Nanobody designs against an enterobacterial sulfurtransferase

The target is a sulfurtransferase, or possibly one domain of it, from unclassified Enterobacteriaceae.

Target sequence: MYNKKSQNFFWNKKLAEKIALKEGIILTLDHWEIIYLLRMLYKKFNTIPNVRMLILSLKKKHGNLKGNSTHIFNLFPKGPIQQASKIAGLPKSNICL

Starting nanobody: QVQLVESGGGLVQAGGSLRLSCAASGYNVDDAPAGWFRQAPGKEREGVAAMTKYRDDTLYADSVKGRFTISRDKGKNTVYLQMDSLKPEDTATYYCAAVVKDPNGFWITHWGQGTQVTVSS

Predicted starting complex, target first:
Amino acid sequence: MYNKKSQNFFWNKKLAEKIALKEGIILTLDHWEIIYLLRMLYKKFNTIPNVRMLILSLKKKHGNLKGNSTHIFNLFPKGPIQQASKIAGLPKSNICL
Amino acid sequence: QVQLVESGGGLVQAGGSLRLSCAASGYNVDDAPAGWFRQAPGKEREGVAAMTKYRDDTLYADSVKGRFTISRDKGKNTVYLQMDSLKPEDTATYYCAAVVKDPNGFWITHWGQGTQVTVSS
């Protein structure tokens, strides 16, 4: 009840931008596409996707130019799932990449 | 071809002010997100202020909020950091950064060489 509600209520665009600034990332529209896609996938499947699922979902939604590992690692250099899920306010994951 | 050149750093007493400039070439400052980062010796580089595509959409680290202001001048193609009420803990090398889309559609972060700010007590 309180932990779940507090986590969902705690996240907003301004908090995401502050987390990104701490991660050394200046958010662009391309970052937001991935952040919102991660939040949507988490809400739908109740799990944080791995890099492969993120790439496939991004290909389907935004095409091959954006749906590739080069694109997502340029945006999130320390690890797309690690950095993007933190910025997206999702629960911590033990998945490294 | 994207180049960022910082200027305006120096030595200033606590409580003083400095204005950092980041002259940009190879792109329009109105078209790209920009920010200021700083690094003190022995510490990781940290974000200080950022500005998104729109002028009113700015962010500040909690440690500088209310004292620092990021802005831009499209006529001079320059991004600024106005630093007021400076403290010794603001001493660092300050870097301008901009995220510019390359011809292949990838966002690339470009960094300036840095300008030193030293705040004495």
């Amino acid at each position: 009840m309180y932990n779940k509600k507090s986590q969902n209520f705690f996240w907003n665009k301004k908090l995401a931008e502050k987390i990104a600034l701490k991660e050394g990332i200046i958010l662009t529209l391309d970052h937001w596409e991935i952040i919102y896609l991660l939040r949507m996938l988490y809400k739908k499947f109740n799990t944080i996707p791995n890099v492969r699922m993120l790439i496939l979902s991004l290909k389907k939604k935004h095409g091959n130019l954006k749906g590739n590992s080069t694109h997502i690692f340029n945006l999130f250099p320390k690890g797309p799932i690690q950095q993007a899920s933190k910025i997206a306010g999702l629960p911590k994951s033990n998945i490294c990449l | 071809q994207v180049q960022l050149v910082e200027s305006g750093g120096g030595l200033v007493q606590a409580g003083g002010s400095l204005r950092l400039s980041c002259a940009a070439s190879g792109y329009n400052v109105d078209d790209a997100p920009a920010g200021w980062f700083r690094q003190a010796p022995g510490k990781e580089r940290e974000g200080v202020a950022a500005m998104t595509k729109y002028r009113d959409d700015t962010l500040y680290a909690d440690s500088v909020k209310g004292r620092f202001t990021i802005s831009r001048d499209k006529g001079k193609n320059t991004v600024y950091l106005q630093m007021d009420s400076l403290k010794p803990e603001d001493t660092a090398t300050y870097y301008c950064a901009a995220v510019v889309k390359d011809p292949n559609g990838f966002w690339i972060t470009h960094w300036g060489q840095g300008t030193q700010v030293t705040v004495s007590s």

Residues are numbered sequentially along each chain, not by an antibody scheme. All structures are computed, as is every verdict on whether a swap helps, hurts or leaves binding alone.

The starting design sits against the target with both its framework and its loops. Framework Phe37 rests on target Leu21, Gly24 and Ile26. From CDR2, Leu59 lies against the target's helical Lys14 and Glu17, and Thr58 makes a backbone hydrogen bond to that lysine. Framework Asp62 forms a salt bridge with target Lys18, which also has the binder's like-charged Lys65 nearby. In CDR3, Val99 meets target Ile26 and Thr28, Phe106 meets target His71, and Trp107 leans on target Thr28. This is the first baseline, meaning the best design so far, on which each new one is built.

1. With Pro33Ile and Val99Ile, predicted binding is about the same. In CDR1, Pro33 only grazes target Ile26 and Leu27, and isoleucine extends that light touch to Thr28. Ile99 meets the same target residues as valine. Binder Ala50 and Leu59 gain contacts with target Ile26 and Leu21 respectively, but the extra nonpolar contact brings no evident benefit, and the baseline stays.

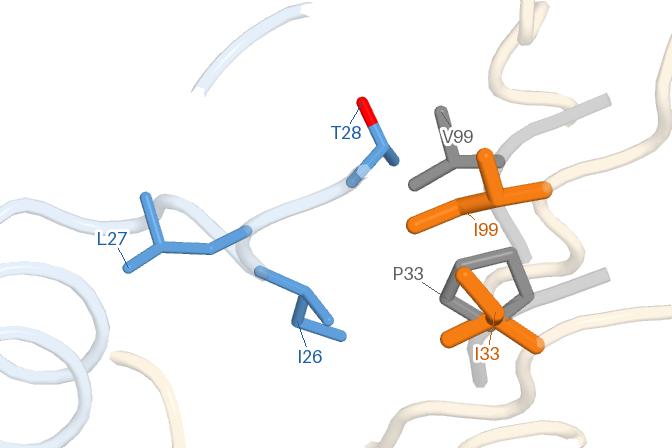
Val99Ile and Pro33Ile near target Ile26, Leu27 and Thr28, with old side chains in gray, new ones in orange and target residues in blue. These views use one predicted model apiece and draw its polar contacts as dashes; the discussion ignores those that don't recur across predictions.

2. Asn104Leu leaves the modelled interface about as good as before. Neither side chain at this CDR3 position keeps a lasting hold on the target, so the leucine probably has nothing to bury itself against. Binder Pro33 settles onto target Ile26, but the swap is not kept.

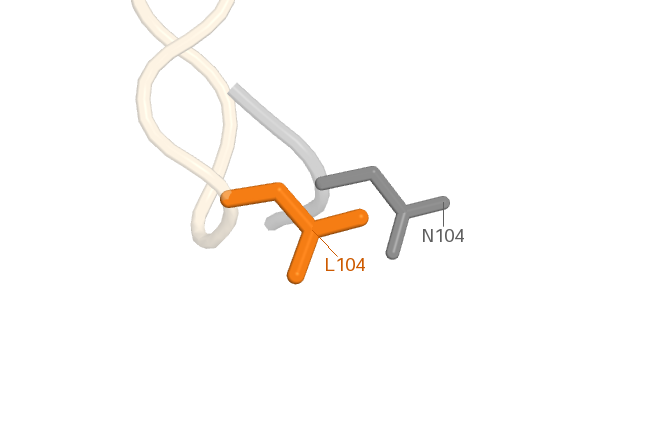
Asn104Leu, with no target residue near enough to be drawn.

3. With Gly35Ala and Trp107Phe, the nanobody is predicted to bind more weakly. In the baseline, Gly35 skims target Ile26 and Trp107 rests on target Thr28; the variant cannot be placed reliably. An added methyl group might crowd the first site, or a smaller ring might cover the second poorly. The two effects cannot be separated, and both swaps are dropped.

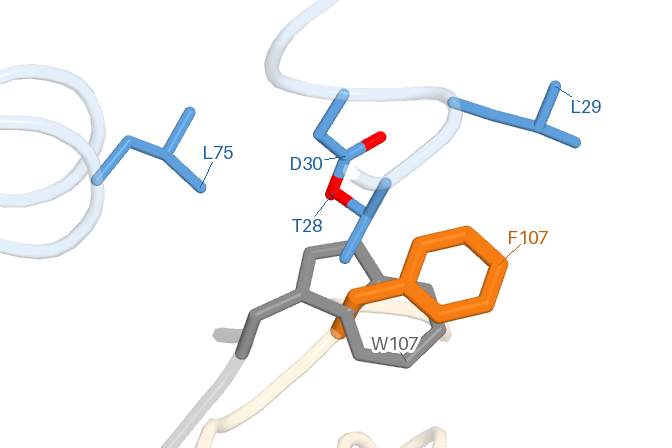
Trp107Phe beside target Thr28, Leu29, Asp30 and Leu75.

4. Gly105Asn makes no real difference to predicted binding. The CDR3 glycine brushes target Asp30, whereas asparagine finds no regular partner for its amide. Binder Pro33 again closes on target Ile26, and the baseline is unchanged.

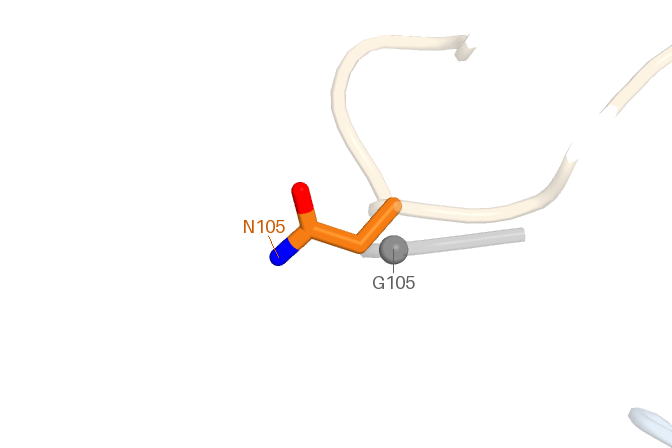
Gly105Asn, with no target residue within drawing range.

5. Pro33Leu and Gly105Ser together leave predicted binding level. Leu33 turns proline's glancing contact into proper packing against target Ile26 and Thr28, while Ser105 remains at the fringe of target Asp30. Binder Leu59 also reaches target Lys18 and Leu21. The contacts do not explain why this fuller packing earns nothing, and neither swap is retained.

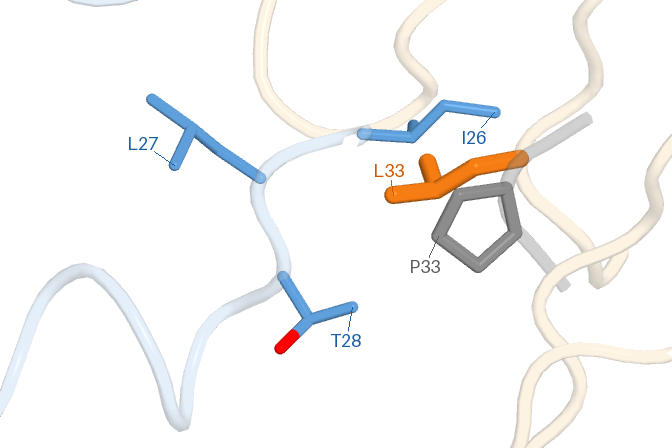
Pro33Leu next to target Ile26, Leu27 and Thr28.

6. With Val99Ala, the modelled interface improves greatly. Valine presses on target Ile26 and Thr28, and alanine only just reaches them. Meanwhile binder Pro33 comes to rest on target Ile26, and Trp107 gains a backbone hydrogen bond to target Asp30. A plausible reading is that a branched side chain at 99 props the surfaces apart, and trimming it lets the neighbours seat better. This design becomes the baseline.

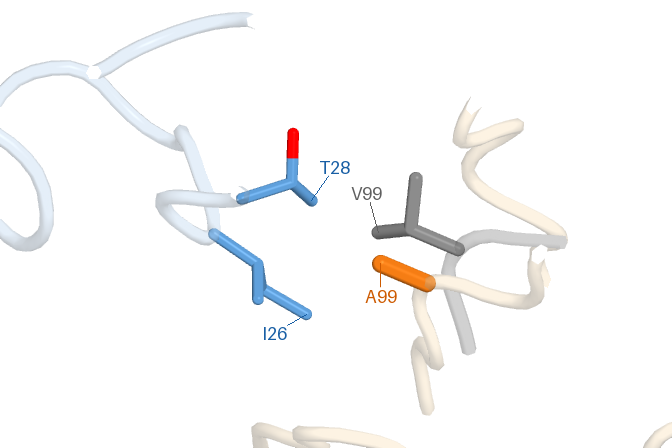
Val99Ala opposite target Ile26 and Thr28.

7. The Gly35Asn design is predicted to bind more weakly. Asparagine lies firmly against target Ile26, which glycine hardly reached. Binder Ala99 also meets that isoleucine more fully, but Phe37 loses target Leu21. Since alanine at 35 was also part of a weaker prediction, there may be little room for any side chain here. Gly35 stays.

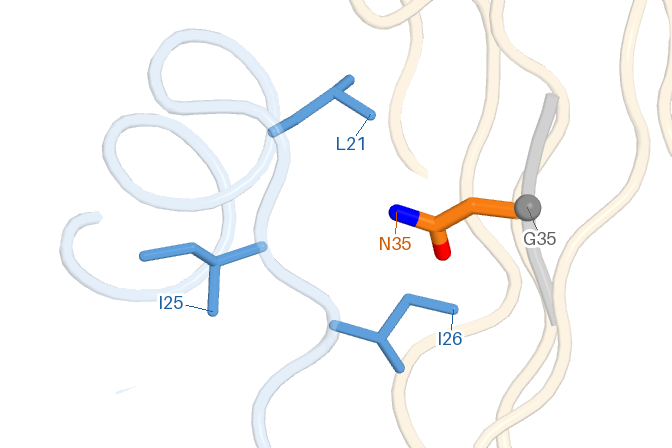
Gly35Asn with target Leu21, Ile25 and Ile26.

8. On swapping Leu59Gly, the modelled interface deteriorates sharply. Leucine lies across target Lys14 and Glu17, whose hydrocarbon stems offer a nonpolar surface despite their charged tips. With glycine, no dependable arrangement of the complex emerges. The likely cause is loss of this cover on the helix, perhaps with a looser binder backbone. The swap is discarded.

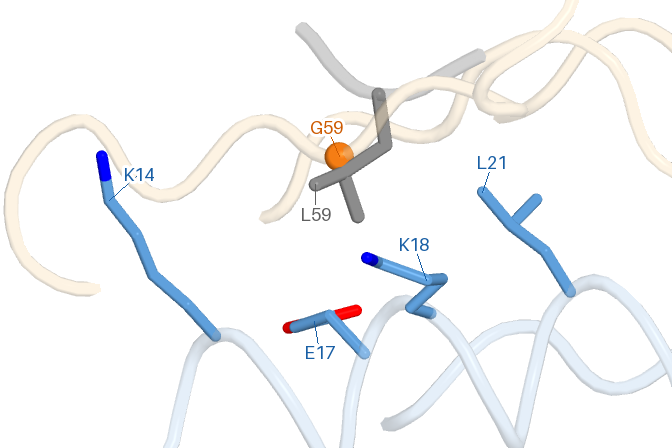
Leu59Gly facing target Lys14, Glu17, Lys18 and Leu21.

9. Leu59Arg gives a design predicted to bind more weakly. Arginine keeps the contact with target Glu17 and adds a salt bridge to it, but gives up target Lys14, and binder Phe37 slips off target Leu21. An exposed ion pair seems a poor trade for nonpolar cover, particularly with target lysines close enough to repel the new charge. Leu59 remains.

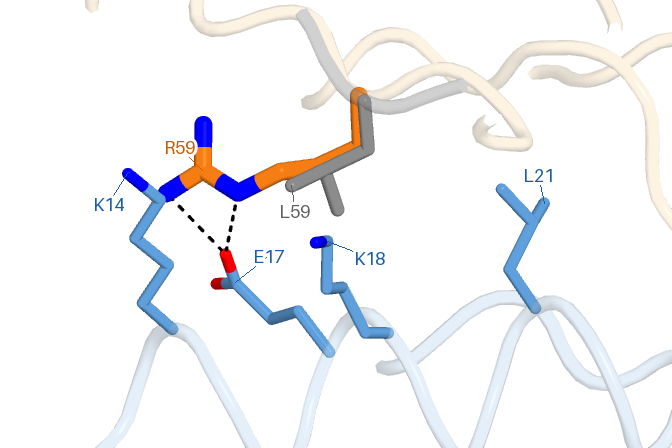
Leu59Arg alongside target Lys14, Glu17, Lys18 and Leu21.

10. With Thr52Ile and Leu59Phe, predicted binding holds steady. In CDR2, Ile52 sits against target Glu17, which threonine only grazed. Phe59 covers target Lys14 and Glu17 as leucine did, suggesting that a ring can do the same nonpolar job. The pair is not carried forward.

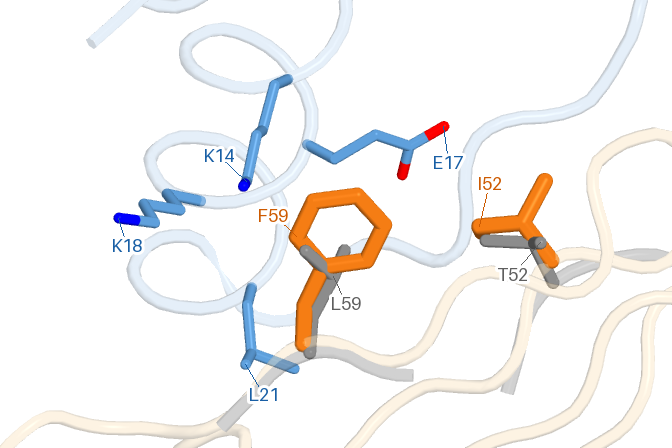
Leu59Phe and Thr52Ile by target Lys14, Glu17, Lys18 and Leu21.

11. Ala99Pro is predicted to make the nanobody bind far more weakly. Alanine's light touch on target Ile26 and Thr28 gives way to a complex with no trustworthy geometry. Proline is compact, but it restricts the backbone and removes an amide hydrogen, so it may distort the base of CDR3. Ala99 is kept.

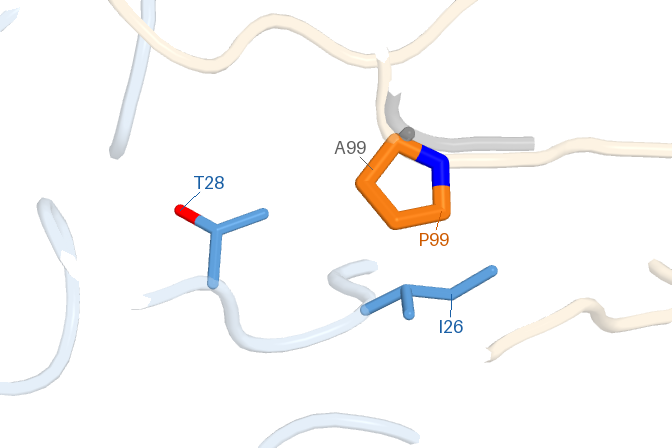
Ala99Pro near target Ile26 and Thr28.

12. Combining Pro33Met and Asn104Arg gives a design predicted to bind more tightly. The long, flexible methionine keeps proline's contact with target Ile26 and stretches to Thr28, while binder Leu59 gains target Leu21. Arg104, like asparagine, has no persistent partner. The visible gain at 33 is suggestive, but leucine reached the same residues earlier without benefit, and neither swap is isolated. Both enter the baseline.

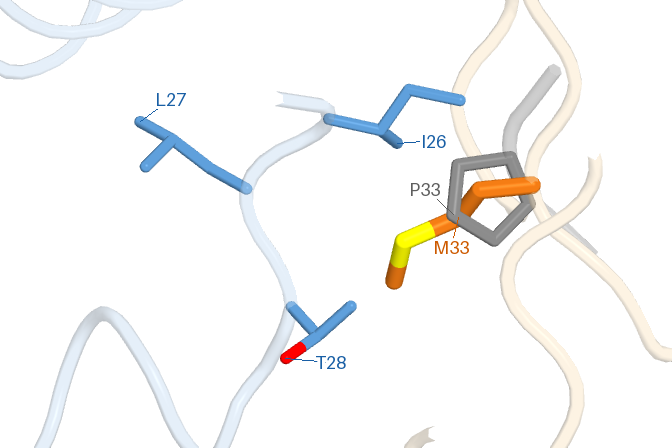
Pro33Met against target Ile26, Leu27 and Thr28.

13. With Leu59Phe and Phe106Leu, the modelled interface improves. Phe59 lies over target Lys14 and Glu17, where leucine had been touching Glu17, Lys18 and Leu21. Leu106 holds the loop residues Leu65 and Lys66 of the target but releases His71. Binder Ala50 gains target Leu21 and Arg104 gains target Leu65, while Met33 loses target Thr28 and Phe37 loses target Leu21. The smaller residue at 106 may let CDR3 fit the target loop better, though the credit belongs to the pair. This is the new baseline.

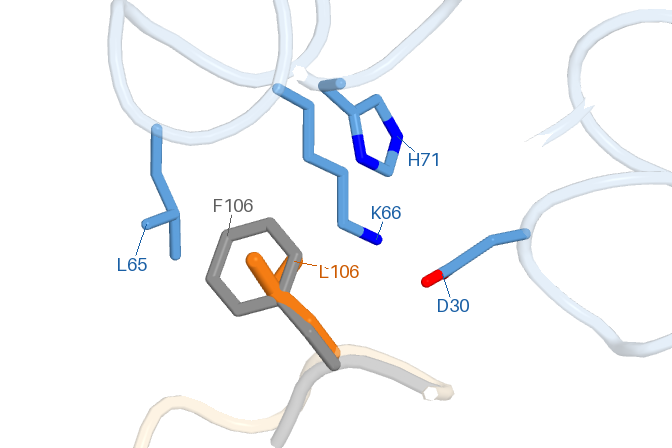
Phe106Leu among target Asp30, Leu65, Lys66 and His71.

14. Phe59Tyr preserves predicted binding without improving it. The ring still covers target Lys14 and Glu17, and tyrosine adds a hydrogen bond to target Lys13. Binder Asp57 forms a salt bridge with the same lysine, but binder Lys65 approaches the like charge of target Lys14. These effects may cancel, or such exposed polar links may be worth little. Phe59 stays.

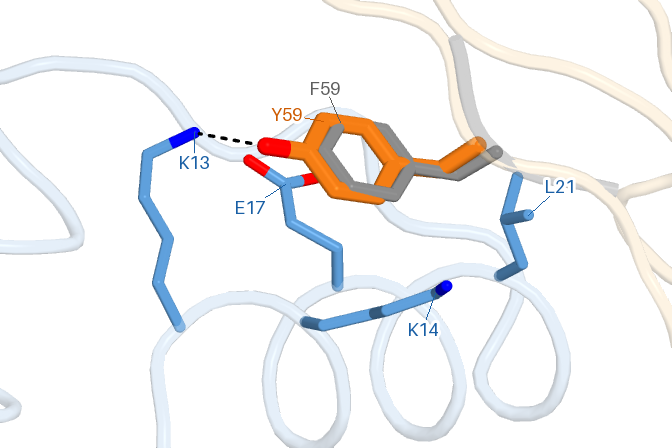
Phe59Tyr with target Lys13, Lys14, Glu17 and Leu21.

15. After Tyr54Phe and Leu106Ile, the modelled interface is neither better nor worse. Position 54 in CDR2 loses its faint contact with target Leu29. Ile106 keeps target Leu65 and Lys66 and recovers His71, so either aliphatic isomer appears to suit this patch. The baseline stands.

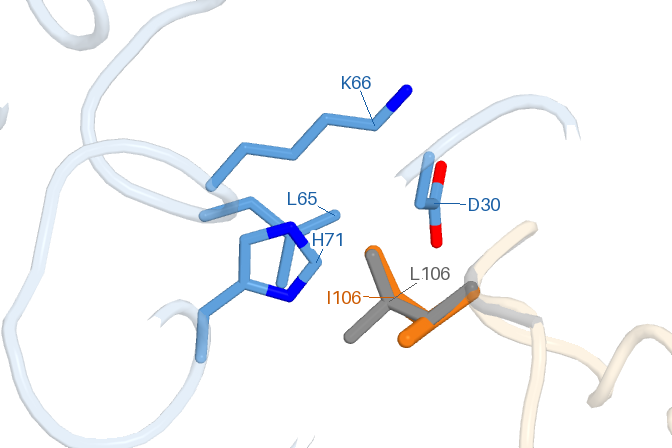
Leu106Ile beside target Asp30, Leu65, Lys66 and His71.

16. The reversion Met33Pro leaves predicted binding much the same. Both residues rest on target Ile26. Binder Gly47 loses a backbone hydrogen bond to target Leu21, Ala50 loses contact with that leucine, and Asp62 loses its salt bridge to target Lys18, all without a clear cost. Methionine thus seems dispensable in this setting, although the baseline retains it.

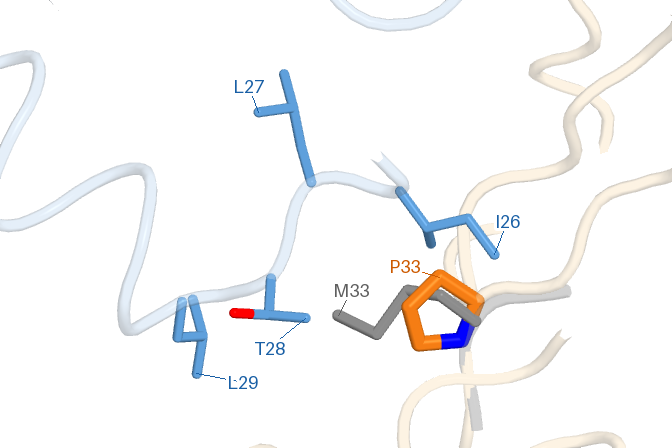
Met33Pro next to target Ile26, Leu27, Thr28 and Leu29.

The best design overall is design 13, which carries Pro33Met, Leu59Phe, Val99Ala, Asn104Arg and Phe106Leu. It is predicted to bind far more tightly than the starting nanobody, and its interface is modelled with confidence.

Final nanobody: QVQLVESGGGLVQAGGSLRLSCAASGYNVDDAMAGWFRQAPGKEREGVAAMTKYRDDTFYADSVKGRFTISRDKGKNTVYLQMDSLKPEDTATYYCAAAVKDPRGLWITHWGQGTQVTVSS

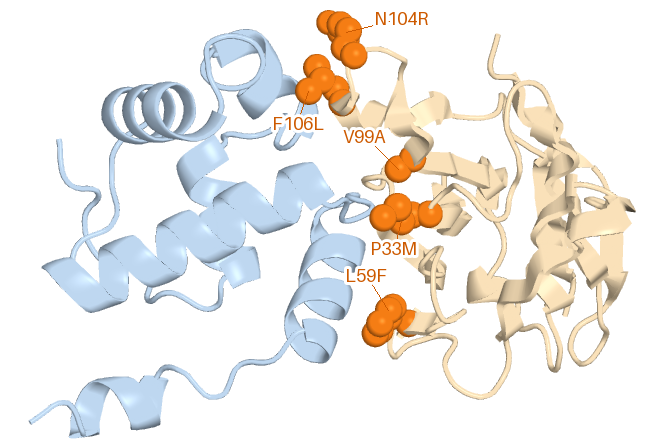
The whole final complex, with the target in pale blue, the binder in pale orange and side chains that differ from the start as orange spheres.

Against this target, the predictions favor a close, largely nonpolar fit. Target Ile26 is met by binder Met33 and Phe37, with proline serving about as well at 33. Nearby, small residues are preferred: glycine at 35 and alanine at 99, the clearest single gain. Over target Lys14 and Glu17, position 59 needs a substantial uncharged side chain such as leucine, phenylalanine or tyrosine. In CDR3, leucine or isoleucine at 106 suits target Leu65 and Lys66, with Arg104 alongside, while Trp107 covers target Thr28 and Asp30 and hydrogen-bonds to the latter through the backbone.

Binder Gly47 and Ala50 meet target Leu21, and salt bridges join binder Glu44 to target Lys78 and binder Asp62 to target Lys18, though none of these binder positions was varied. The predictions argue against glycine or arginine at 59, proline or a branched side chain at 99, and added bulk at 35. They also caution against assuming that an extra contact makes a better design.